Client: My target is a LAGLIDADG homing endonuclease domain-containing protein from Alphaproteobacteria, possibly just one domain of it.

Target sequence: MSISLKGPHALSFDALQRVLPKGRTGIFALGYVDSDGRFRVQSVGRDDYDVRARLSELIGSSTMFKFAVMPGSREAFEEECALFHQLRPPSTIIHPVRPRGTNWQCPHCLQLSL

Starting 65-residue minibinder: NMLKKIIEILSKIRKEIQNERIEQQKKLGAKAFAKLGGSPLPITFHIVDHILRQLKAELAEREKQ

Backbone model:
């Protein structure tokens, strides 16, 4: 089951400071709110160390974002994979990469034992 | 240091792409800008950004030694 993302919020310095503490592992989706009020995803990502700082680097890439703070990098990697496979974001075409030094695998890629 | 030079070059390219997207957003407004999400420019931004993050992680690993 996917974790529910919080938002949408404007992708701006003010919104990031208001909703995201520094130094947290997290996942995010960037996109926009359409005329029906639905959030439409354009890209997804994660940051293992400071998702607020990561989203600050992305200001201007989209108008809105959703996020979730994660308890650690493994959970963030697995949920980033879930977002990538489930949402098929049009601007994110590279599959999430596990952190260096781990043997973690995407739970959603095809497994031989399916 | 070649790795640092490559990171510097890619950072400039990413910044130029992002500046162009910011200008597109100003000119097109939010709805039209959003429709460009599957076009080459935002895809290129995210590819360059992905590569840059991998290279920065490599640099950080080398500097631990």
């Amino acid at each position: 089951m996917s974790i529910s993302l919080k938002g949408p919020h404007a992708l701006s310095f003010d919104a990031l400071q208001r909703v995201l503490p520094k130094g947290r592992t997290g996942i995010f989706a960037l996109g926009y709110v359409d005329s029906d009020g639905r959030f439409r995803v354009q890209s997804v990502g994660r940051d293992d160390y400071d998702v607020r700082a990561r989203l600050s680097e992305l200001i201007g890439s989209s108008t809105m974002f959703k996020f979730a703070v994660m308890p650690g990098s493994r959970e963030a990697f697995e949920e980033e994979c879930a977002l990538f496979h489930q949402l098929r974001p049009p601007s994110t075409i590279i599959h999430p990469v596990r952190p260096r030094g781990t043997n973690w695998q995407c739970p959603h890629c095809l497994q031989l034992s399916l | 240091n070649m790795l640092k030079k490559i990171i510097e070059i890619l950072s400039k390219i990413r910044k130029e792409i992002q500046n162009e997207r910011i200008e597109q957003q100003k000119k097109l407004g939010a709805k039209a800008f959003a429709k460009l999400g599957g076009s080459p420019l935002p895809i290129t931004f995210h590819i360059v950004d992905h590569i840059l993050r991998q290279l920065k992680a490599e640099l950080a690993e080398r500097e631990k030694q």

What is the site like?

Consultant: It includes the target's helical R54, E57 and L58, strand residues such as Y32, Q42 and S43, and loops carrying I59 to S62, P90, S91, I93, I94 and R100. Every structure and binding effect here is a computed judgement of a modelled interface, not a measurement.

Client: Does R21→M, in the binder's first helix, give better affinity than the start?

Consultant: Yes, predicted affinity improves, making this the current lead. Arginine hydrogen-bonds to the backbone of target S61, whereas methionine rests against that residue. Binder F45 also reaches S61, and binder Q25 bonds to target G60's backbone. An uncharged side chain may let the helix settle against this loop.

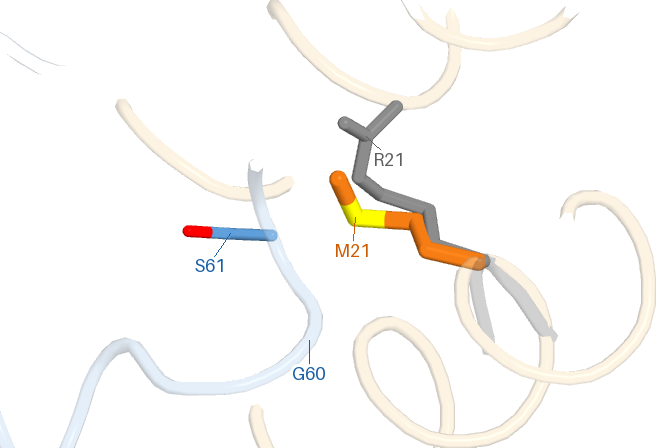
R21→M beside target G60 and S61, with the old side chain gray, the new one orange and target residues blue. The close-ups each come from a single predicted structure, whose polar contacts are dashed; only those that persist from model to model count as bonds in the text.

Client: If we make G37→D in the third helix, do we lose affinity?

Consultant: No, the model predicts a gain, so we keep it. Glycine's backbone bond to target S91 gives way to aspartate lying against target P90. Binder F33 also engages target Y32, Q42 and S61, so the benefit may be indirect.

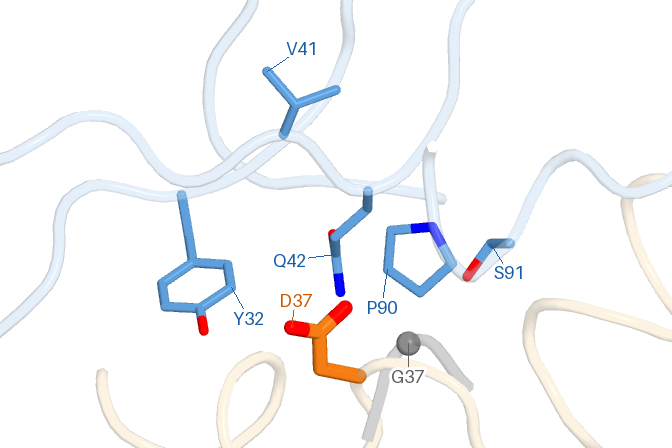
G37→D with target Y32, Q42, P90 and S91.

Client: How does Q18→L/R53→N alter recognition of the target?

Consultant: Predicted recognition is about unchanged, and the current lead stays. Leucine trades glutamine's bonds to the target's E57 and I59 backbone for packing against G60 and S61. Asparagine loses a salt bridge to target D47 but removes a positive charge beside target R54. Gains and losses may cancel.

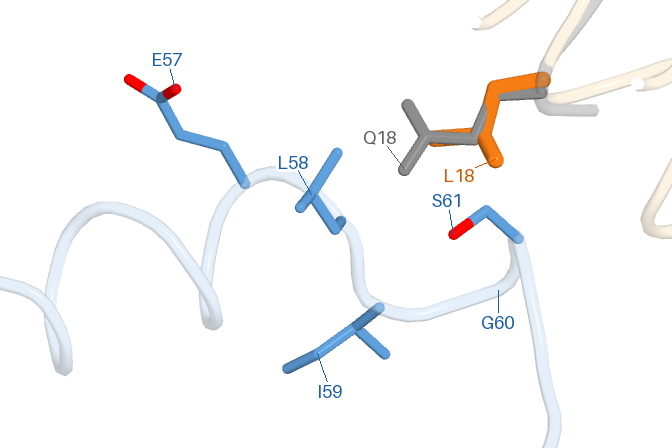
Q18→L with target E57 through S61.

Client: Would A34→Q, in the second helix, mature affinity?

Consultant: No, computed affinity stays flat, so it isn't adopted. Both side chains lean on target Y32, and the longer one finds no new partner.

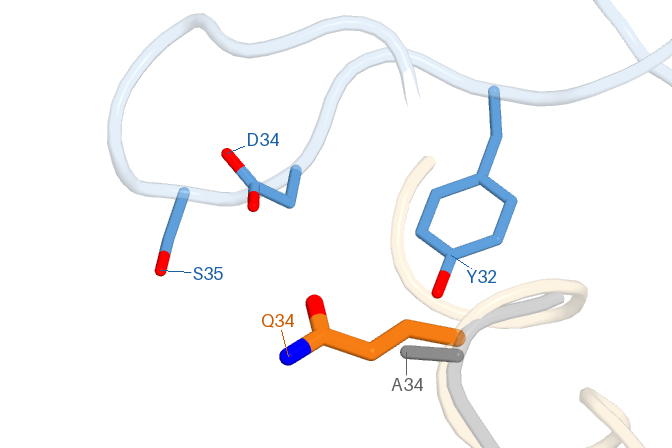
A34→Q with target Y32, D34 and S35.

Client: Is the F45→Q variant going to bind worse?

Consultant: Yes, it is expected to. Phenylalanine, in the third helix, sits against target L58 and S61, which glutamine only grazes. That patch probably needs a large nonpolar surface.

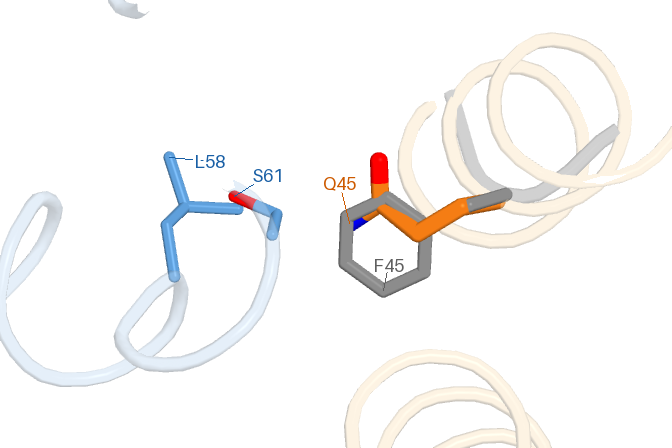
F45→Q with target L58 and S61.

Client: Does Q18→Y give better affinity than the current lead?

Consultant: No, predicted affinity is far poorer. Tyrosine keeps the bond to target I59's backbone and presses on I59 and G60, but loses the bond to E57. The leucine design manages without either bond, so the ring's bulk may be the trouble.

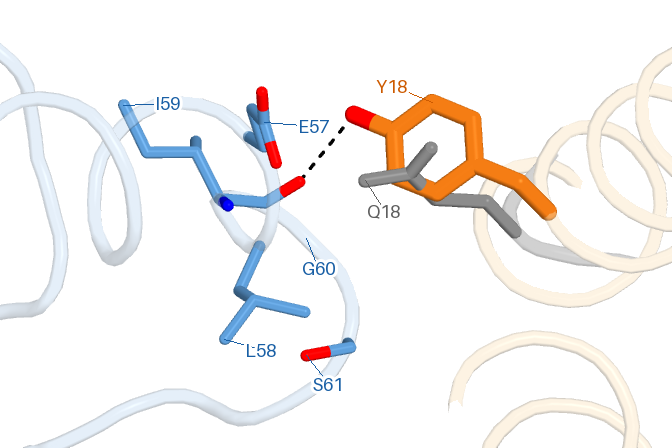
Q18→Y with target E57 through S61.

Client: Does R14→D/D49→V cost us affinity?

Consultant: Yes, modelled affinity falls. Binder position 14 no longer puts a like charge beside target R54, but has no lasting contact. Valine touches target L58 while giving up aspartate's salt bridge to R54, and binder F33 loses contacts. The missing bridge is a plausible cause, though neither swap is isolated.

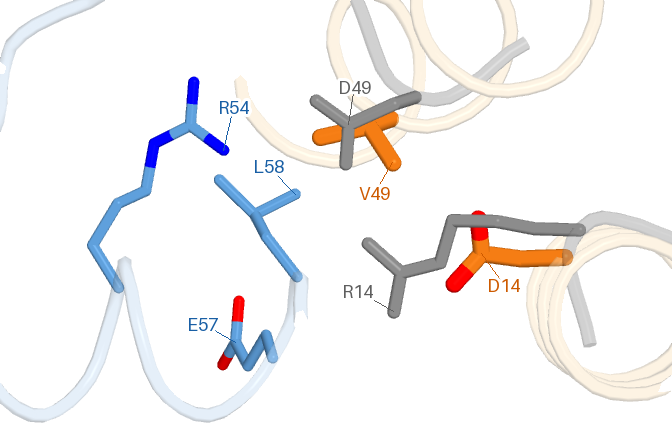
R14→D/D49→V with target R54, E57 and L58.

Client: What does P42→N, in the third helix, do to recognition?

Consultant: Predicted recognition improves, giving a new current lead. Proline merely brushes target S91, while asparagine hydrogen-bonds to both S91 and the backbone of target S61. Linking two loops apparently outweighs binder F33's lost contacts with target Y32 and Q42.

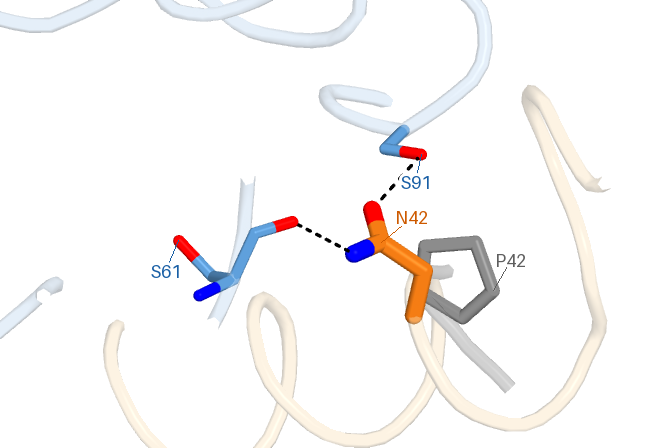
P42→N with target S61 and S91.

Client: Would D49→E count as affinity-maturing?

Consultant: No, it erodes predicted affinity. Glutamate keeps the salt bridge to target R54, remains near the like-charged target E57, and adds contact with L58. The contacts don't explain the drop, though the extra length may fit poorly.

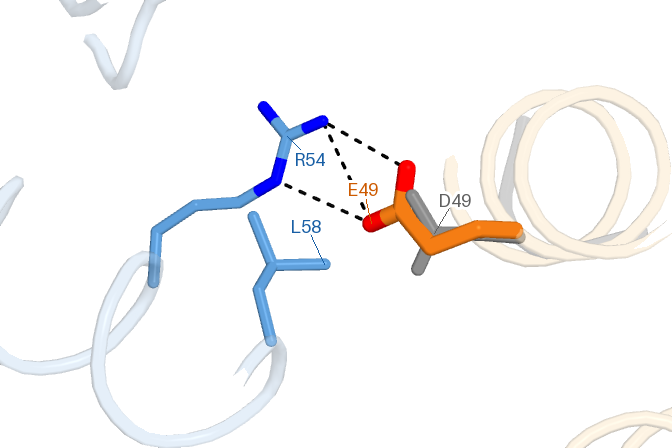
D49→E with target R54 and L58.

Client: Will A34→Q/P40→I bind worse?

Consultant: No, it is predicted to bind better, and both swaps carry forward. Binder position 34 still touches target Y32, and position 40 has no stable contact either way. Binder F33 regains target Y32 and Q42, and binder H46 bonds to target S43. Replacing proline might reshape the third helix, but P40→I isn't tested alone, and A34→Q is neutral only on an earlier background.

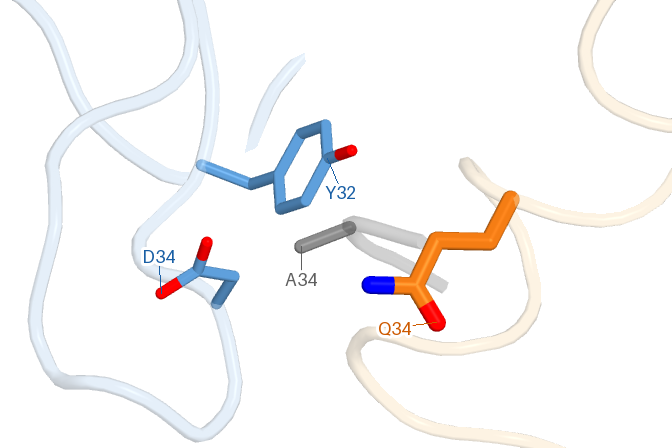
A34→Q with target Y32 and D34, the old binder laid onto the new pose.

Client: Does E20→F/D37→I beat the current lead on affinity?

Consultant: No, computed affinity is poorer. Neither position holds a target contact now, before or after the swaps, yet binder F33 loses target Y32, Q42 and S62. Greasy side chains away from the interface may disturb the pose, but I can't single out either.

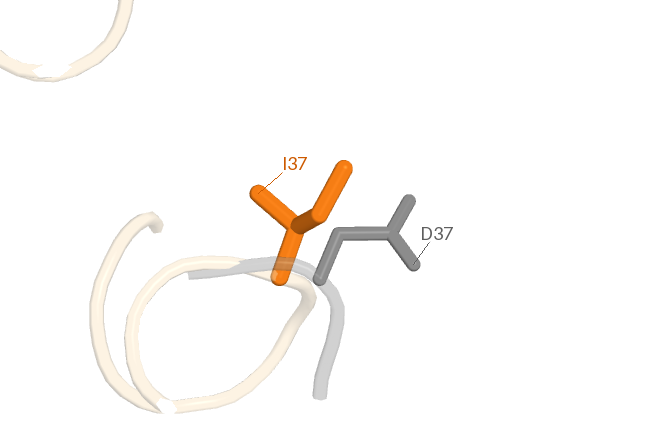
D37→I, with no target residue close enough to draw.

Client: If we make V48→I in the third helix, do we lose affinity?

Consultant: Yes, a loss is predicted. Neither side chain reaches the target in a sustained way. Binder I47 gains target I94 while binder F33 loses target Q42, so the added bulk may shift the helices.

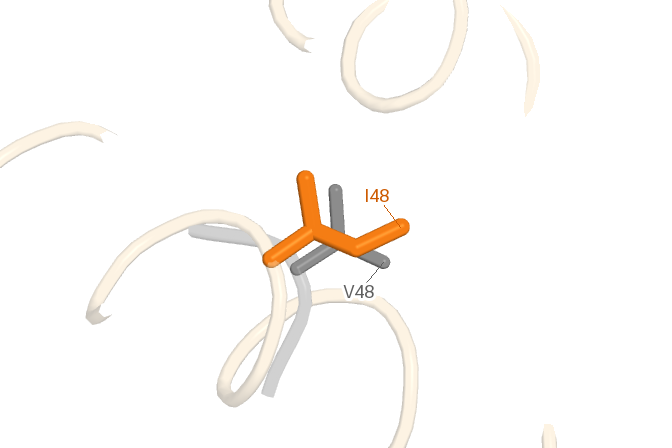
V48→I, with no target residue close enough to draw.

Client: How does I22→E/D49→E affect recognition?

Consultant: Modelled recognition worsens. Binder position 22 still touches target G60, now with a charged side chain. E49 keeps the bridge to target R54 and touches L58, but approaches the negative E57. D49→E is unfavorable alone, so I22→E can't be judged separately.

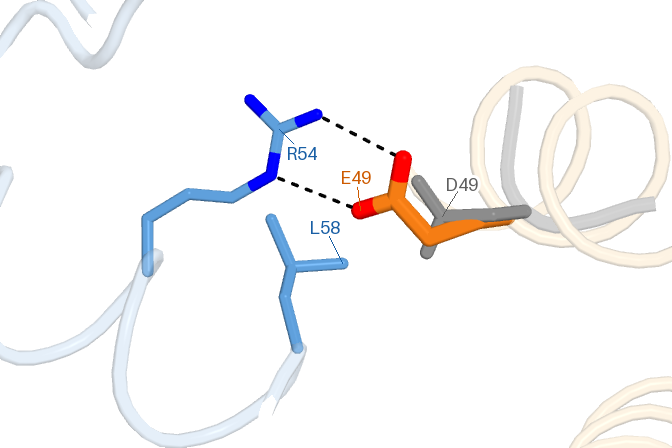
D49→E with target R54 and L58.

Client: Would S39→Q, in the third helix, mature affinity?

Consultant: Yes, according to the prediction, and it becomes the current lead. Serine has no consistent contact, and glutamine only skims target S91. That hardly explains the gain, though glutamine generally suits helices better.

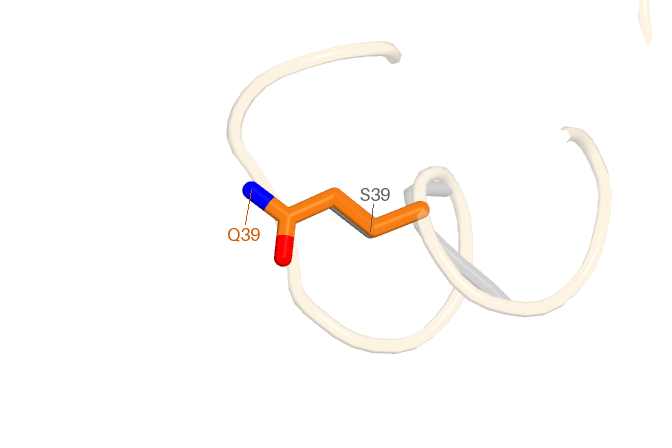
S39→Q, with no target residue close enough to draw.

Client: Is N42→P going to bind worse?

Consultant: Yes, far worse in the model. Restoring proline removes the hydrogen bonds to target S61 and S91, leaving only a faint touch on S91. Proline has no donor to offer either loop.

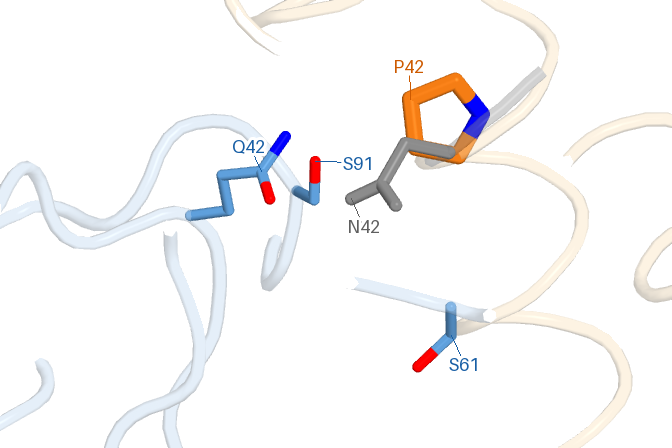
N42→P with target Q42, S61 and S91.

Client: Does N42→S give better affinity than the current lead?

Consultant: No, predicted affinity is far poorer. Serine keeps the bond to target S91 but loses the one to S61's backbone, and binder F33 loses target Y32, Q42 and S62. Serine is probably too short to span both loops.

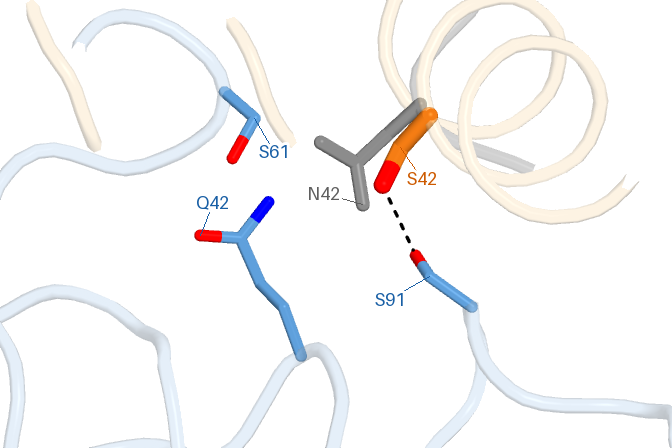
N42→S with target Q42, S61 and S91.

Client: Which design is best overall?

Consultant: The one carrying R21→M/A34→Q/G37→D/S39→Q/P40→I/P42→N. It is predicted to bind far better than the start, with a confidently modelled interface.

Its sequence: NMLKKIIEILSKIRKEIQNEMIEQQKKLGAKAFQKLDGQILNITFHIVDHILRQLKAELAEREKQ

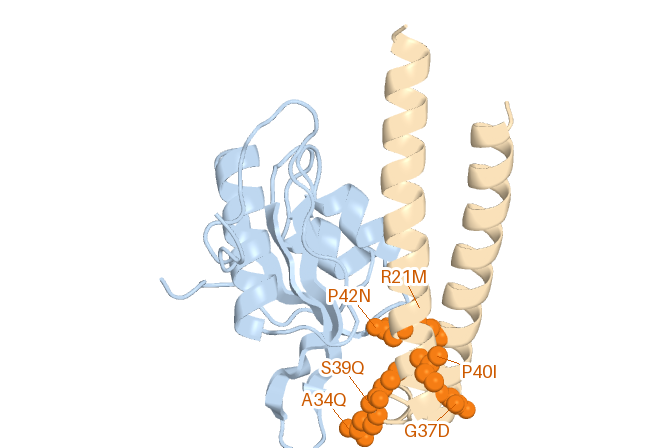
The final complex, with the target pale blue, the binder pale orange and side chains that differ from the start as orange spheres.

Client: So what does this target want from a binder?

Consultant: The predictions favor asparagine at binder position 42, linking target S61 and S91, a large nonpolar F45 against target L58, and the short acidic D49 paired with target R54. Along the target's E57 to S61 stretch, they favor methionine over arginine at 21, with binder Q18 and Q25 bonding to backbone.

The best design also sets F33 against target Y32, Q42, S62 and T63, H46 on target S43, I47 and H50 on target I93 and I94, and E58 against target R100, though no swap tests those binder positions.

The predictions argue against tyrosine at 18, proline or serine at 42, glutamine at 45, and glutamate at 49. They also disfavor isoleucine at 48 and the hydrophobic pair at 20 and 37, so even positions away from the target need care.